Antibody variants against phenol hydroxylase P5 protein

The target is phenol hydroxylase P5 protein from Mycobacteriaceae: MLADKHSITVEPSGIELEVHDGETIMGAALRAGYRWPSLCGGDGTCSICWVEVLSGGRRLSEAGPAERDTLELVPALVRRTRVVRLACQARVQGDVRVRKTGVKPRTSGVSEAPD

The starting antibody Fv, with heavy (HC) and light (LC) chains each numbered sequentially: VH: EVQLVESGGGLVQPGGSLRLSCAASGFDFEEYLMNWVRQAPGKGLEWVGEIKDQGNGGTTHYAESVKGRFTISRDDSKNSLYLQMNSLKTEDTAVYYCARPGRIRIDDDDDDDFDEPWGQGTTVTVSS VL: DIVMTQTPLSLSVTPGQPASISCKSSQSLLFDGKRNALNWVLQKPGQSPQRLIYEASNRSSGVPDRFSGSGSGTDFTLKISRVEAEDVGVYYCMQFLSLPTFGQGTKLEIK

Co-folded model of the target and the binder:
């Protein structure tokens, strides 16, 4: 029960996300009402959702060939000194801390908002 | 606090072998690329090699001066970095440092600063 | 390998006066069109090396603002606006565009 709940800490924002089993990092954020930088809608074909793993990289699902290919879009020098994953592909299997700027509470996606 | 502590230095004859260790604490060692850097007596710093985190395949790279003779390894369960030195030459005499290199900023708007800790060094003397 | 050349190799400075150290690389260190893969490192007497400047111009945490880095491409400069006694040591530039290499070092002494 308590031991099967995982959390994602997102820095520098300080956002804490509860993870449901099998969720990706980005999926947990979207379900919790946040928006995550992305162009491809989470299908793993762009690198915009990429994230640095600060802690818990071995508690993420193994990156498949497609994710590894897409990660080549991240500058090589950045990847050399950081653990990087696609937030839309990495499934959370234990507590992780990640760094990603631009993760913000989702504003209403409904265009009929009062103004 | 972040600490790196090297050990295993000593006196060895040319052609001999020696294994250095670096004990890491205060950070999630398994997530980091690690470096070995050496400094011969009275000389400047020389990069020896690197080992990536296991998420990046644990890949190693070496300076040409040591390639084929030195092997970098890591044991993430023990938070330890190793340097196996074989076929030692007198020019390998140096203080050997382990270091955690700093991050490359994601872009020029990233103001996150990340320490580059160095150990205190361990001395290797290769002499007849 | 990228060769890093520092000048001068030795520098003797009166306290309170400025100091300037040049570092030239054998090829451009630009890696994304704007940023340079160059750090400045100081080794004080009897101590382990410490990073002062990262990516050519950014001071590491705790580094006094009298230190500044500038330059791009192949030509880089470290400046100390007012040298203090604790600044003595050997200064290295280091590239990390490819397998890392250091300059020869510049020894800074107080007159």
């Amino acid at each position: 029960m308590l031991a099967d709940k995982h959390s994602i800490t997102v820095e520098p924002s300080g956002i804490e996300l509860e993870v449901h089993d099998g969720e990706t990092i980005m999926g947990a954020a979207l379900r919790a009402g946040y928006r995550w930088p992305s162009l491809c809608g989470g299908d793993g074909t762009c690198s915009i959702c990429w994230v640095e793993v600060l802690s818990g990289g071995r508690r993420l699902s193994e990156a498949g060939p497609a994710e590894r290919d897409t990660l080549e879009l991240v500058p090589a020098l950045v990847r050399r000194t950081r653990v990087v994953r696609l937030a839309c592909q990495a499934r959370v299997q234990g507590d992780v801390r990640v760094r990603k700027t631009g993760v913000k509470p989702r504003t209403s996606g409904v265009s009929e908002a009062p103004d | 606090e972040v600490q790196l502590v090297e050990s295993g230095g000593g006196l060895v004859q040319p052609g001999g072998s020696l294994r250095l260790s670096c004990a890491a604490s205060g950070f999630d060692f398994e997530e980091y690329l690690m470096n070995w850097v050496r400094q011969a007596p009275g000389k400047g710093l020389e990069w020896v090699g690197e080992i990536k985190d296991q998420g990046n395949g644990g890949t190693t790279h070496y300076a040409e001066s040591v390639k084929g003779r030195f092997t970098i390894s890591r044991d993430d369960s023990k938070n330890s970095l190793y340097l196996q030195m074989n076929s030692l030459k007198t020019e390998d005499t140096a203080v050997y440092y382990c270091a955690r290199p700093g991050r490359i900023r994601i872009d020029d708007d990233d103001d996150d600063d990340f320490d580059e800790p160095w150990g205190q060094g361990t001395t290797v003397t290769v002499s007849s | 390998d990228i060769v890093m050349t520092q000048t001068p190799l030795s520098l003797s400075v009166t306290p309170g006066q400025p100091a300037s150290i040049s570092c030239k690389s054998s090829q451009s260190l630009l890696f994304d069109g704007k940023r340079n893969a160059l750090n400045w490192v100081l080794q004080k007497p009897g101590q382990s090396p410490q990073r002062l400047i990262y990516e050519a111009s950014n001071r590491s945490s705790g580094v006094p603002d009298r230190f500044s880095g500038s330059g791009s491409g192949t030509d880089f400069t470290l400046k100390i606006s007012r040298v203090e006694a604790e600044d003595v040591g050997v200064y290295y530039c280091m590239q990390f565009l490819s397998l890392p290499t250091f300059g020869q070092g510049t020894k800074l002494e107080i007159k």

Every structure and binding outcome here is a prediction, and none comes from measurement.

The first trial makes HC Q54R in CDR-H2, where the glutamine rests against target Arg58. Following this replacement, the target is expected to be bound about as well as by the starting design, which remains the current lead. The arginine still touches Arg58, apparently at little net cost despite their like charges.

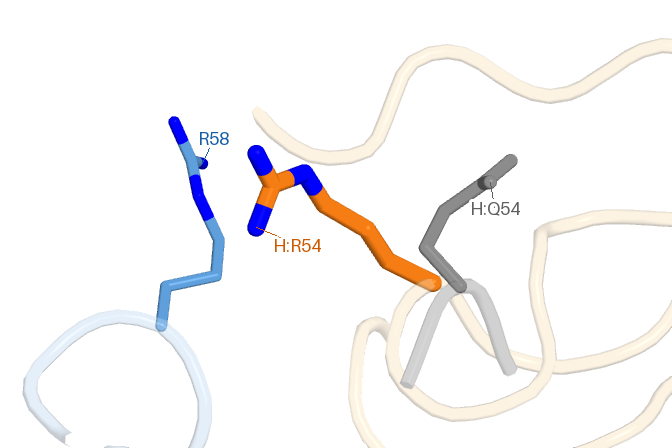
HC Q54R beside target Arg58, with the old side chain gray, the new one orange and the target blue. The close-ups each come from a single predicted structure, whose polar contacts are dashed; some don't hold up in repeat predictions, and the text doesn't count them.

HC I104V shortens a CDR-H3 residue that contacts target Leu77 and Val78 and hydrogen-bonds through its backbone to Thr81 and Arg82. The variant's predicted affinity rises above that of the current lead, and the replacement is kept. Valine retains both nonpolar contacts and the Arg82 bond but loses the Thr81 bond, so the contacts do not explain the gain.

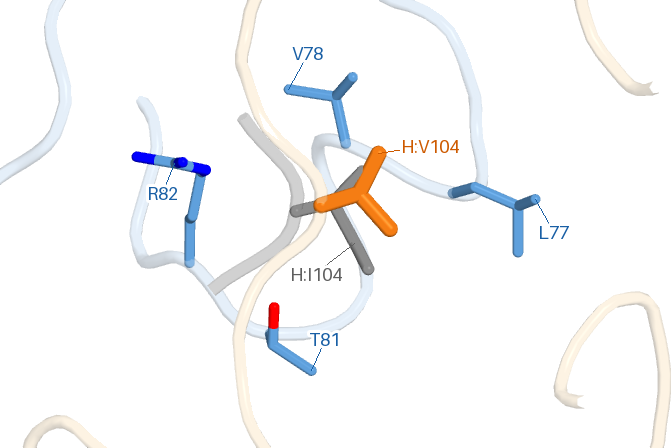
HC I104V with target Leu77, Val78, Thr81 and Arg82.

HC D109E lengthens a CDR-H3 aspartate that has no lasting contact with the target. With it, the binder is predicted to grip far better, and this variant becomes the current lead. The glutamate forms a salt bridge with target Arg82 and lies against Arg99. The extra methylene probably brings the charge within reach of these arginines, outweighing the nearness of target Glu52.

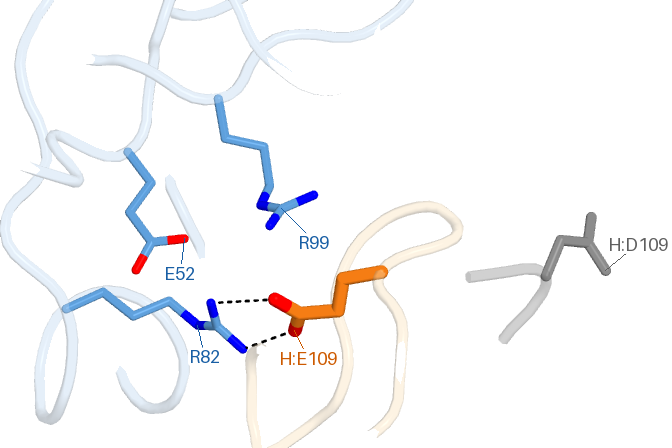
HC D109E with target Glu52, Arg82 and Arg99, the old binder overlaid on the new pose.

The next trial pairs HC E30H in CDR-H1 with HC I106F in CDR-H3. The glutamate grazes target Gly56 and Arg58, while the isoleucine sits against Glu52, Val78, Arg82 and Arg99. Computed against the current lead, the outcome is strongly negative for binding. Histidine stays peripheral and phenylalanine adds target Trp50, but hydrogen bonds to Ser55 and Thr81 disappear elsewhere. The ring may displace its loop, though neither replacement is isolated.

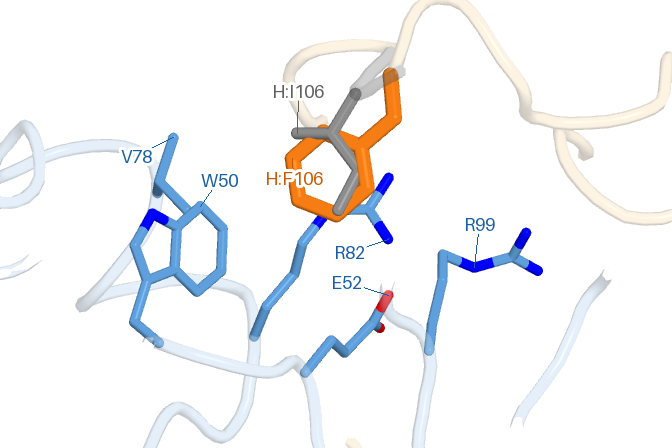
HC I106F with target Trp50, Glu52, Val78, Arg82 and Arg99.

HC E31T in CDR-H1 comes with HC D113Q in CDR-H3. The glutamate touches target Ser55 and hydrogen-bonds to the backbone of Gly56 and Gly57, and the aspartate pairs with Arg99. The modelled complex is likely much looser than with the current lead. Both new residues only brush the target. Losing two polar anchors is a plausible cause, with the share of each unknown.

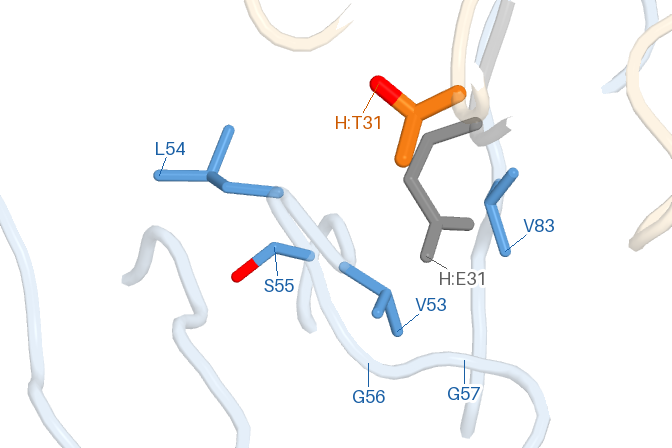
HC E31T near target Ser55, Gly56, Gly57 and Val83.

HC R103Q replaces a CDR-H3 arginine that forms a salt bridge with target Glu52, hydrogen-bonds to the Thr81 backbone and lies along Thr81 and Arg82. Following this replacement, the target is expected to be bound far worse than by the current lead. Glutamine scarcely reaches Thr81 and Arg82, suggesting that the arginine's charge and length more than repay any repulsion from Arg82.

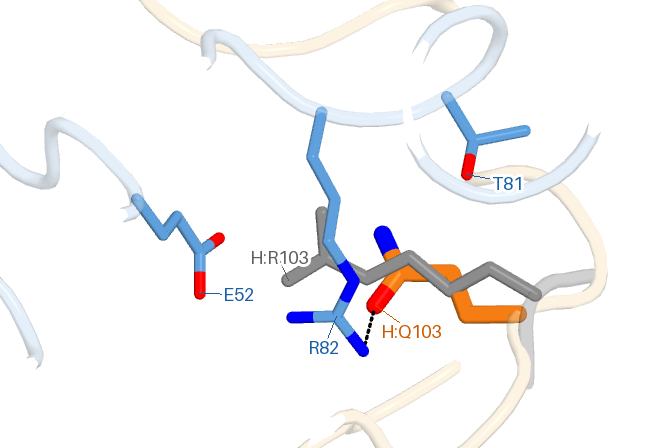
HC R103Q with target Glu52, Thr81 and Arg82.

HC R103E reverses the charge of that same partner of target Glu52. The variant's predicted affinity sinks far below that of the current lead. No reliable pose emerges, so new contacts cannot be assigned, although an acid facing Glu52 would plausibly be repelled.

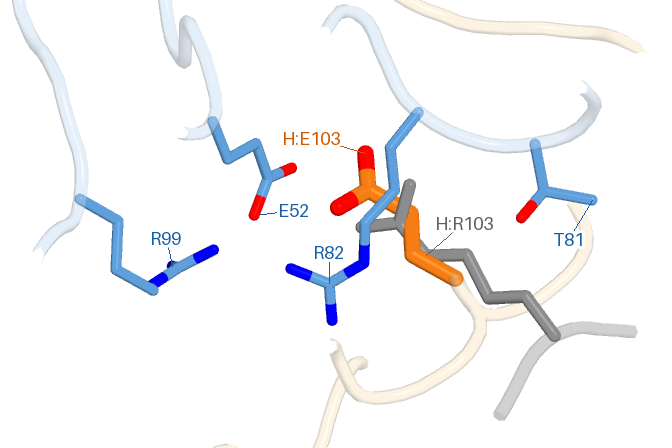
HC R103E with target Glu52, Thr81, Arg82 and Arg99.

HC D53A in CDR-H2 is combined with LC L97T in CDR-L3. The aspartate lies against target Val83, and the leucine just reaches Leu77. With both replacements, the binder is predicted to grip better, and both are carried forward. Neither new side chain makes much contact, but HC Asn56 gains a hydrogen bond to the backbone of target Arg79, and the LC Ser98 backbone gains one to target Arg80. HC Asp28 also meets target Leu54, while HC Arg103 loses its bond to target Thr81. The interface may settle more favorably, though neither replacement can be credited alone.

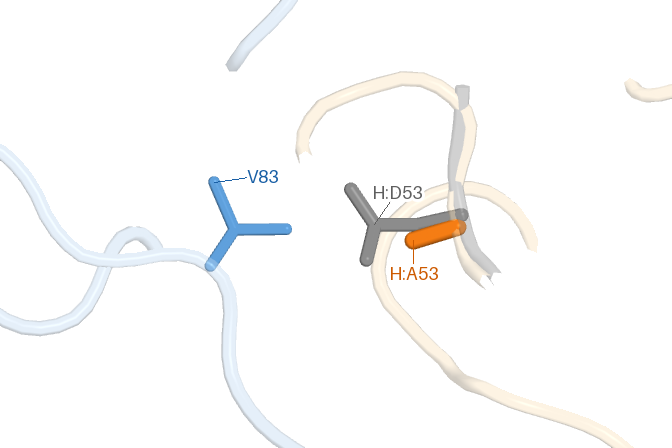
HC D53A beside target Val83.

HC R103S puts a small polar residue in place of the arginine, which still pairs with target Glu52 and touches Thr81 and Arg82. Computed against the current lead, the outcome is negative for binding. Serine hydrogen-bonds to Thr81, which apparently cannot make up for the missing salt bridge.

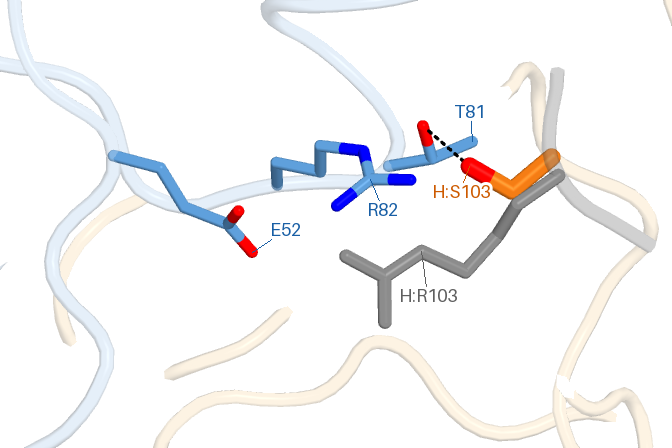
HC R103S with target Glu52, Thr81 and Arg82.

HC E31D shortens the acid that meets target Ser55 and the backbone of Gly56 and Gly57. The modelled complex is likely looser than with the current lead. Aspartate instead bonds to the backbone of target Val83 and contacts Leu54 and the like-charged Glu52. The shorter side chain may hold the glycine loop less readily.

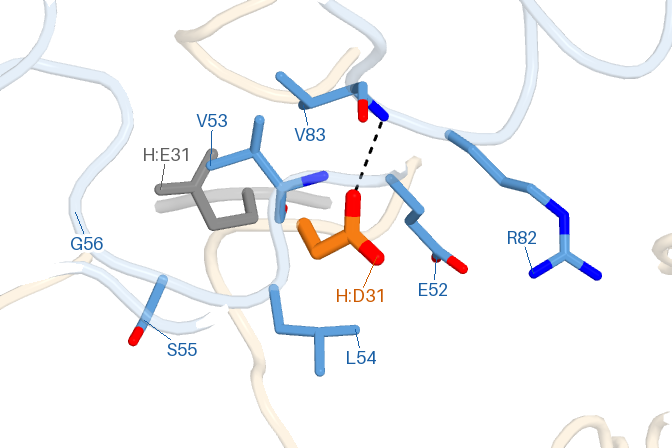
HC E31D near target Glu52, Leu54, Ser55, Gly56 and Val83.

HC G102S adds a side chain to a CDR-H3 position that only skims target Thr81. Following this replacement, the target is expected to be bound about as well as by the current lead, which keeps its glycine. Serine is equally marginal to the interface, which may explain the indifference.

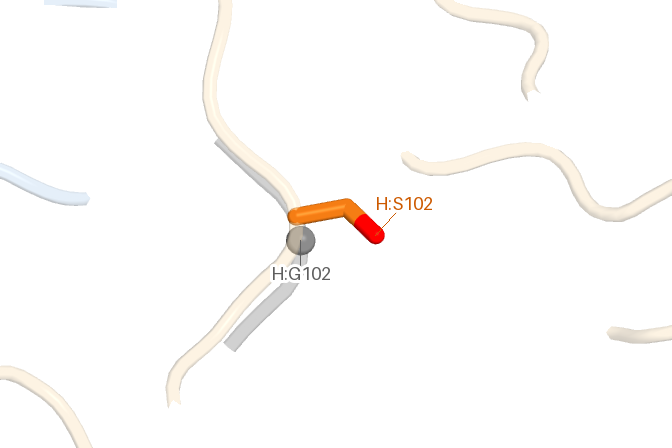
HC G102S, with no target residue close enough to be drawn.

HC D28E and HC E31Y both alter CDR-H1. The aspartate contacts target Leu54 and Ser55 and forms a salt bridge with Arg97, while the glutamate bonds to Gly56 and Gly57. The variant's predicted affinity falls below that of the current lead. Tyrosine keeps those backbone bonds and covers more surface, but HC Glu28 loses the salt bridge. That loss may be responsible, though a cost from the tyrosine cannot be excluded.

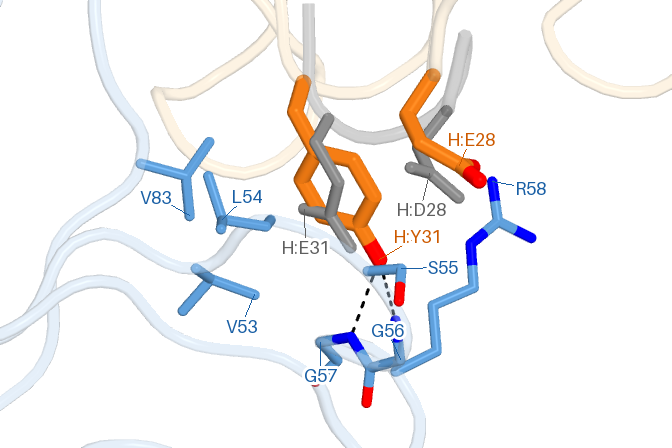
HC E31Y and HC D28E with target Val53 through Arg58 and Val83.

HC D28M removes the charge from the residue touching target Leu54, Ser55 and Arg97. With it, the binder is predicted to grip worse. Methionine keeps only the Ser55 contact, supporting the inference that a well-placed acid opposite Arg97 matters.

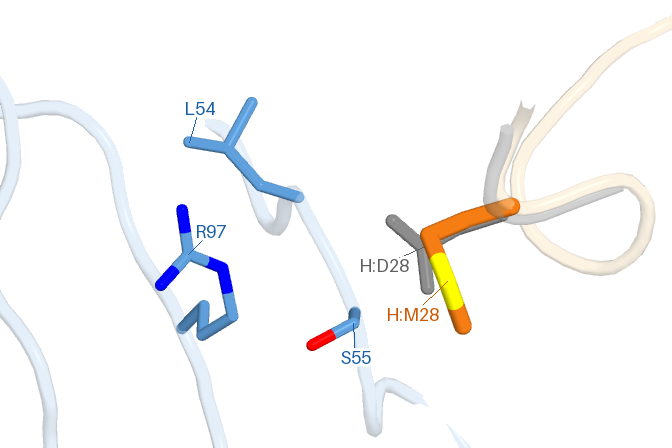
HC D28M with target Leu54, Ser55 and Arg97.

HC E31D is next paired with HC L33K, also in CDR-H1. The glutamate holds the target's glycine loop, and the leucine lightly touches Arg80 and Thr81. Computed against the current lead, the outcome is strongly negative for binding. Aspartate preserves the loop contacts this time. Lysine bonds to the backbone of target Arg80 but brings like charges together, and HC Glu50 loses its salt bridge to that arginine. Since HC E31D alone costs less, the lysine probably adds to the damage.

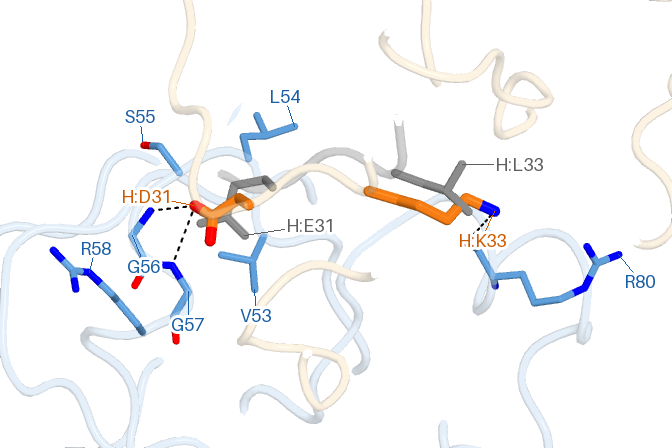
HC E31D and HC L33K with target Val53 through Arg58 and Arg80.

HC I106Y introduces a ring where isoleucine fits against target Val78, Arg82 and Arg99. The modelled complex is likely looser than with the current lead. Tyrosine keeps Val78 but leaves both arginines for target Trp50, Val74 and Pro75, and neighboring binder residues lose contact with target Thr81 and Thr101. As in the phenylalanine variant, extra bulk may disturb the seating of CDR-H3.

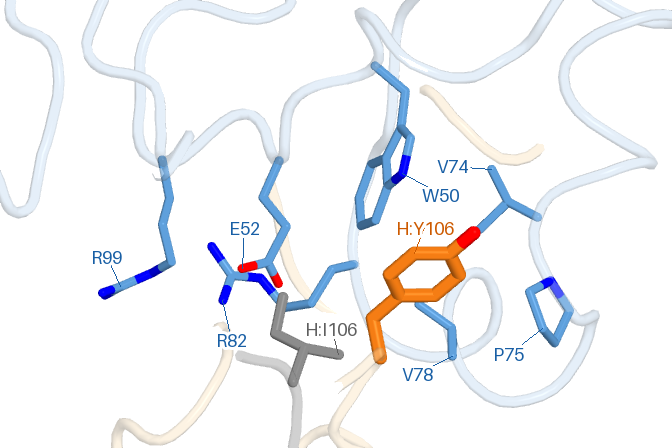
HC I106Y near target Trp50, Val74, Pro75, Val78, Arg82 and Arg99.

HC D28Q and HC E109D change two acids, the first paired with target Arg97 and the second now with both Arg82 and Arg99. Following these replacements, the target is expected to be bound worse than by the current lead. Glutamine touches only target Ser55, and the aspartate finds no stable partner. Earlier single replacements at these positions suggest that both losses contribute.

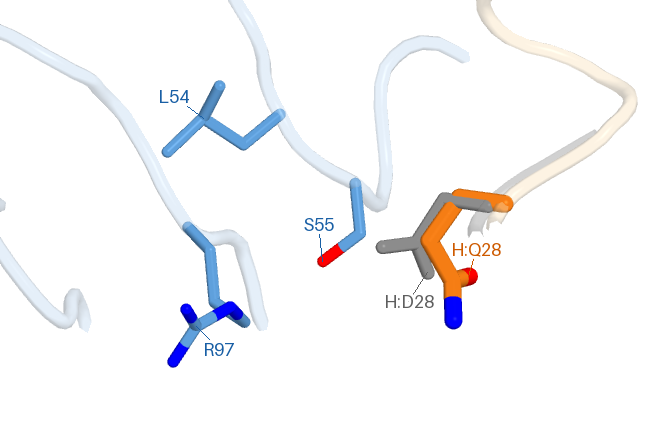
HC D28Q with target Leu54, Ser55 and Arg97.

The best design overall carries HC D53A, HC I104V, HC D109E and LC L97T. It is predicted to bind far better than the start, and its interface is modelled with confidence.

Its sequence: VH: EVQLVESGGGLVQPGGSLRLSCAASGFDFEEYLMNWVRQAPGKGLEWVGEIKAQGNGGTTHYAESVKGRFTISRDDSKNSLYLQMNSLKTEDTAVYYCARPGRVRIDDEDDDDFDEPWGQGTTVTVSS VL: DIVMTQTPLSLSVTPGQPASISCKSSQSLLFDGKRNALNWVLQKPGQSPQRLIYEASNRSSGVPDRFSGSGSGTDFTLKISRVEAEDVGVYYCMQFTSLPTFGQGTKLEIK

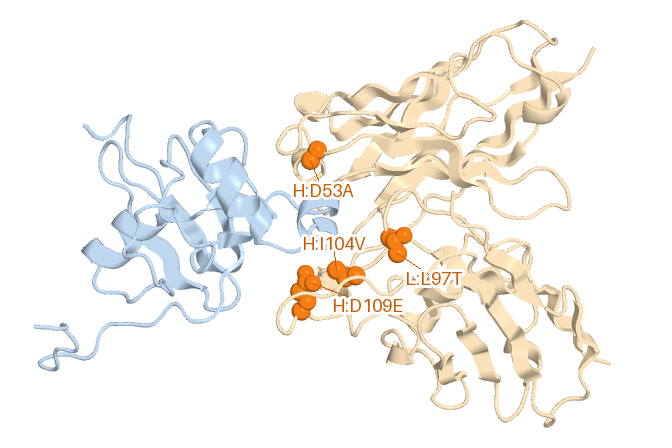
The whole final complex, with the target pale blue, the binder pale orange and side chains that differ from the start as orange spheres.

The predictions favor a binder that meets this arginine-rich surface with acids of suitable reach. HC Glu109, where the longer acid gives the largest predicted gain, engages target Arg82 and Arg99. HC Asp28, HC Glu50, HC Asp76 and HC Asp113 pair with target Arg97, Arg80, Arg58 and Arg99, respectively. Glutamate is also preferred at HC 31, against the backbone of target Gly56 and Gly57. HC 103 calls for the opposite charge, an arginine facing target Glu52.

For nonpolar contact, the predictions favor compact aliphatic residues, with HC Val104 on target Leu77 and HC Ile106 on target Val78, while LC Phe31 and LC Phe96 also cover that leucine. HC Ala53 and LC Thr97 are favored as a pair, and HC 54 and HC 102 tolerate the replacements tried. The changes to avoid are aromatic rings at HC 106, lysine at HC 33 beside target Arg80, loss of HC Arg103, and shortening or neutralizing the anchoring acids.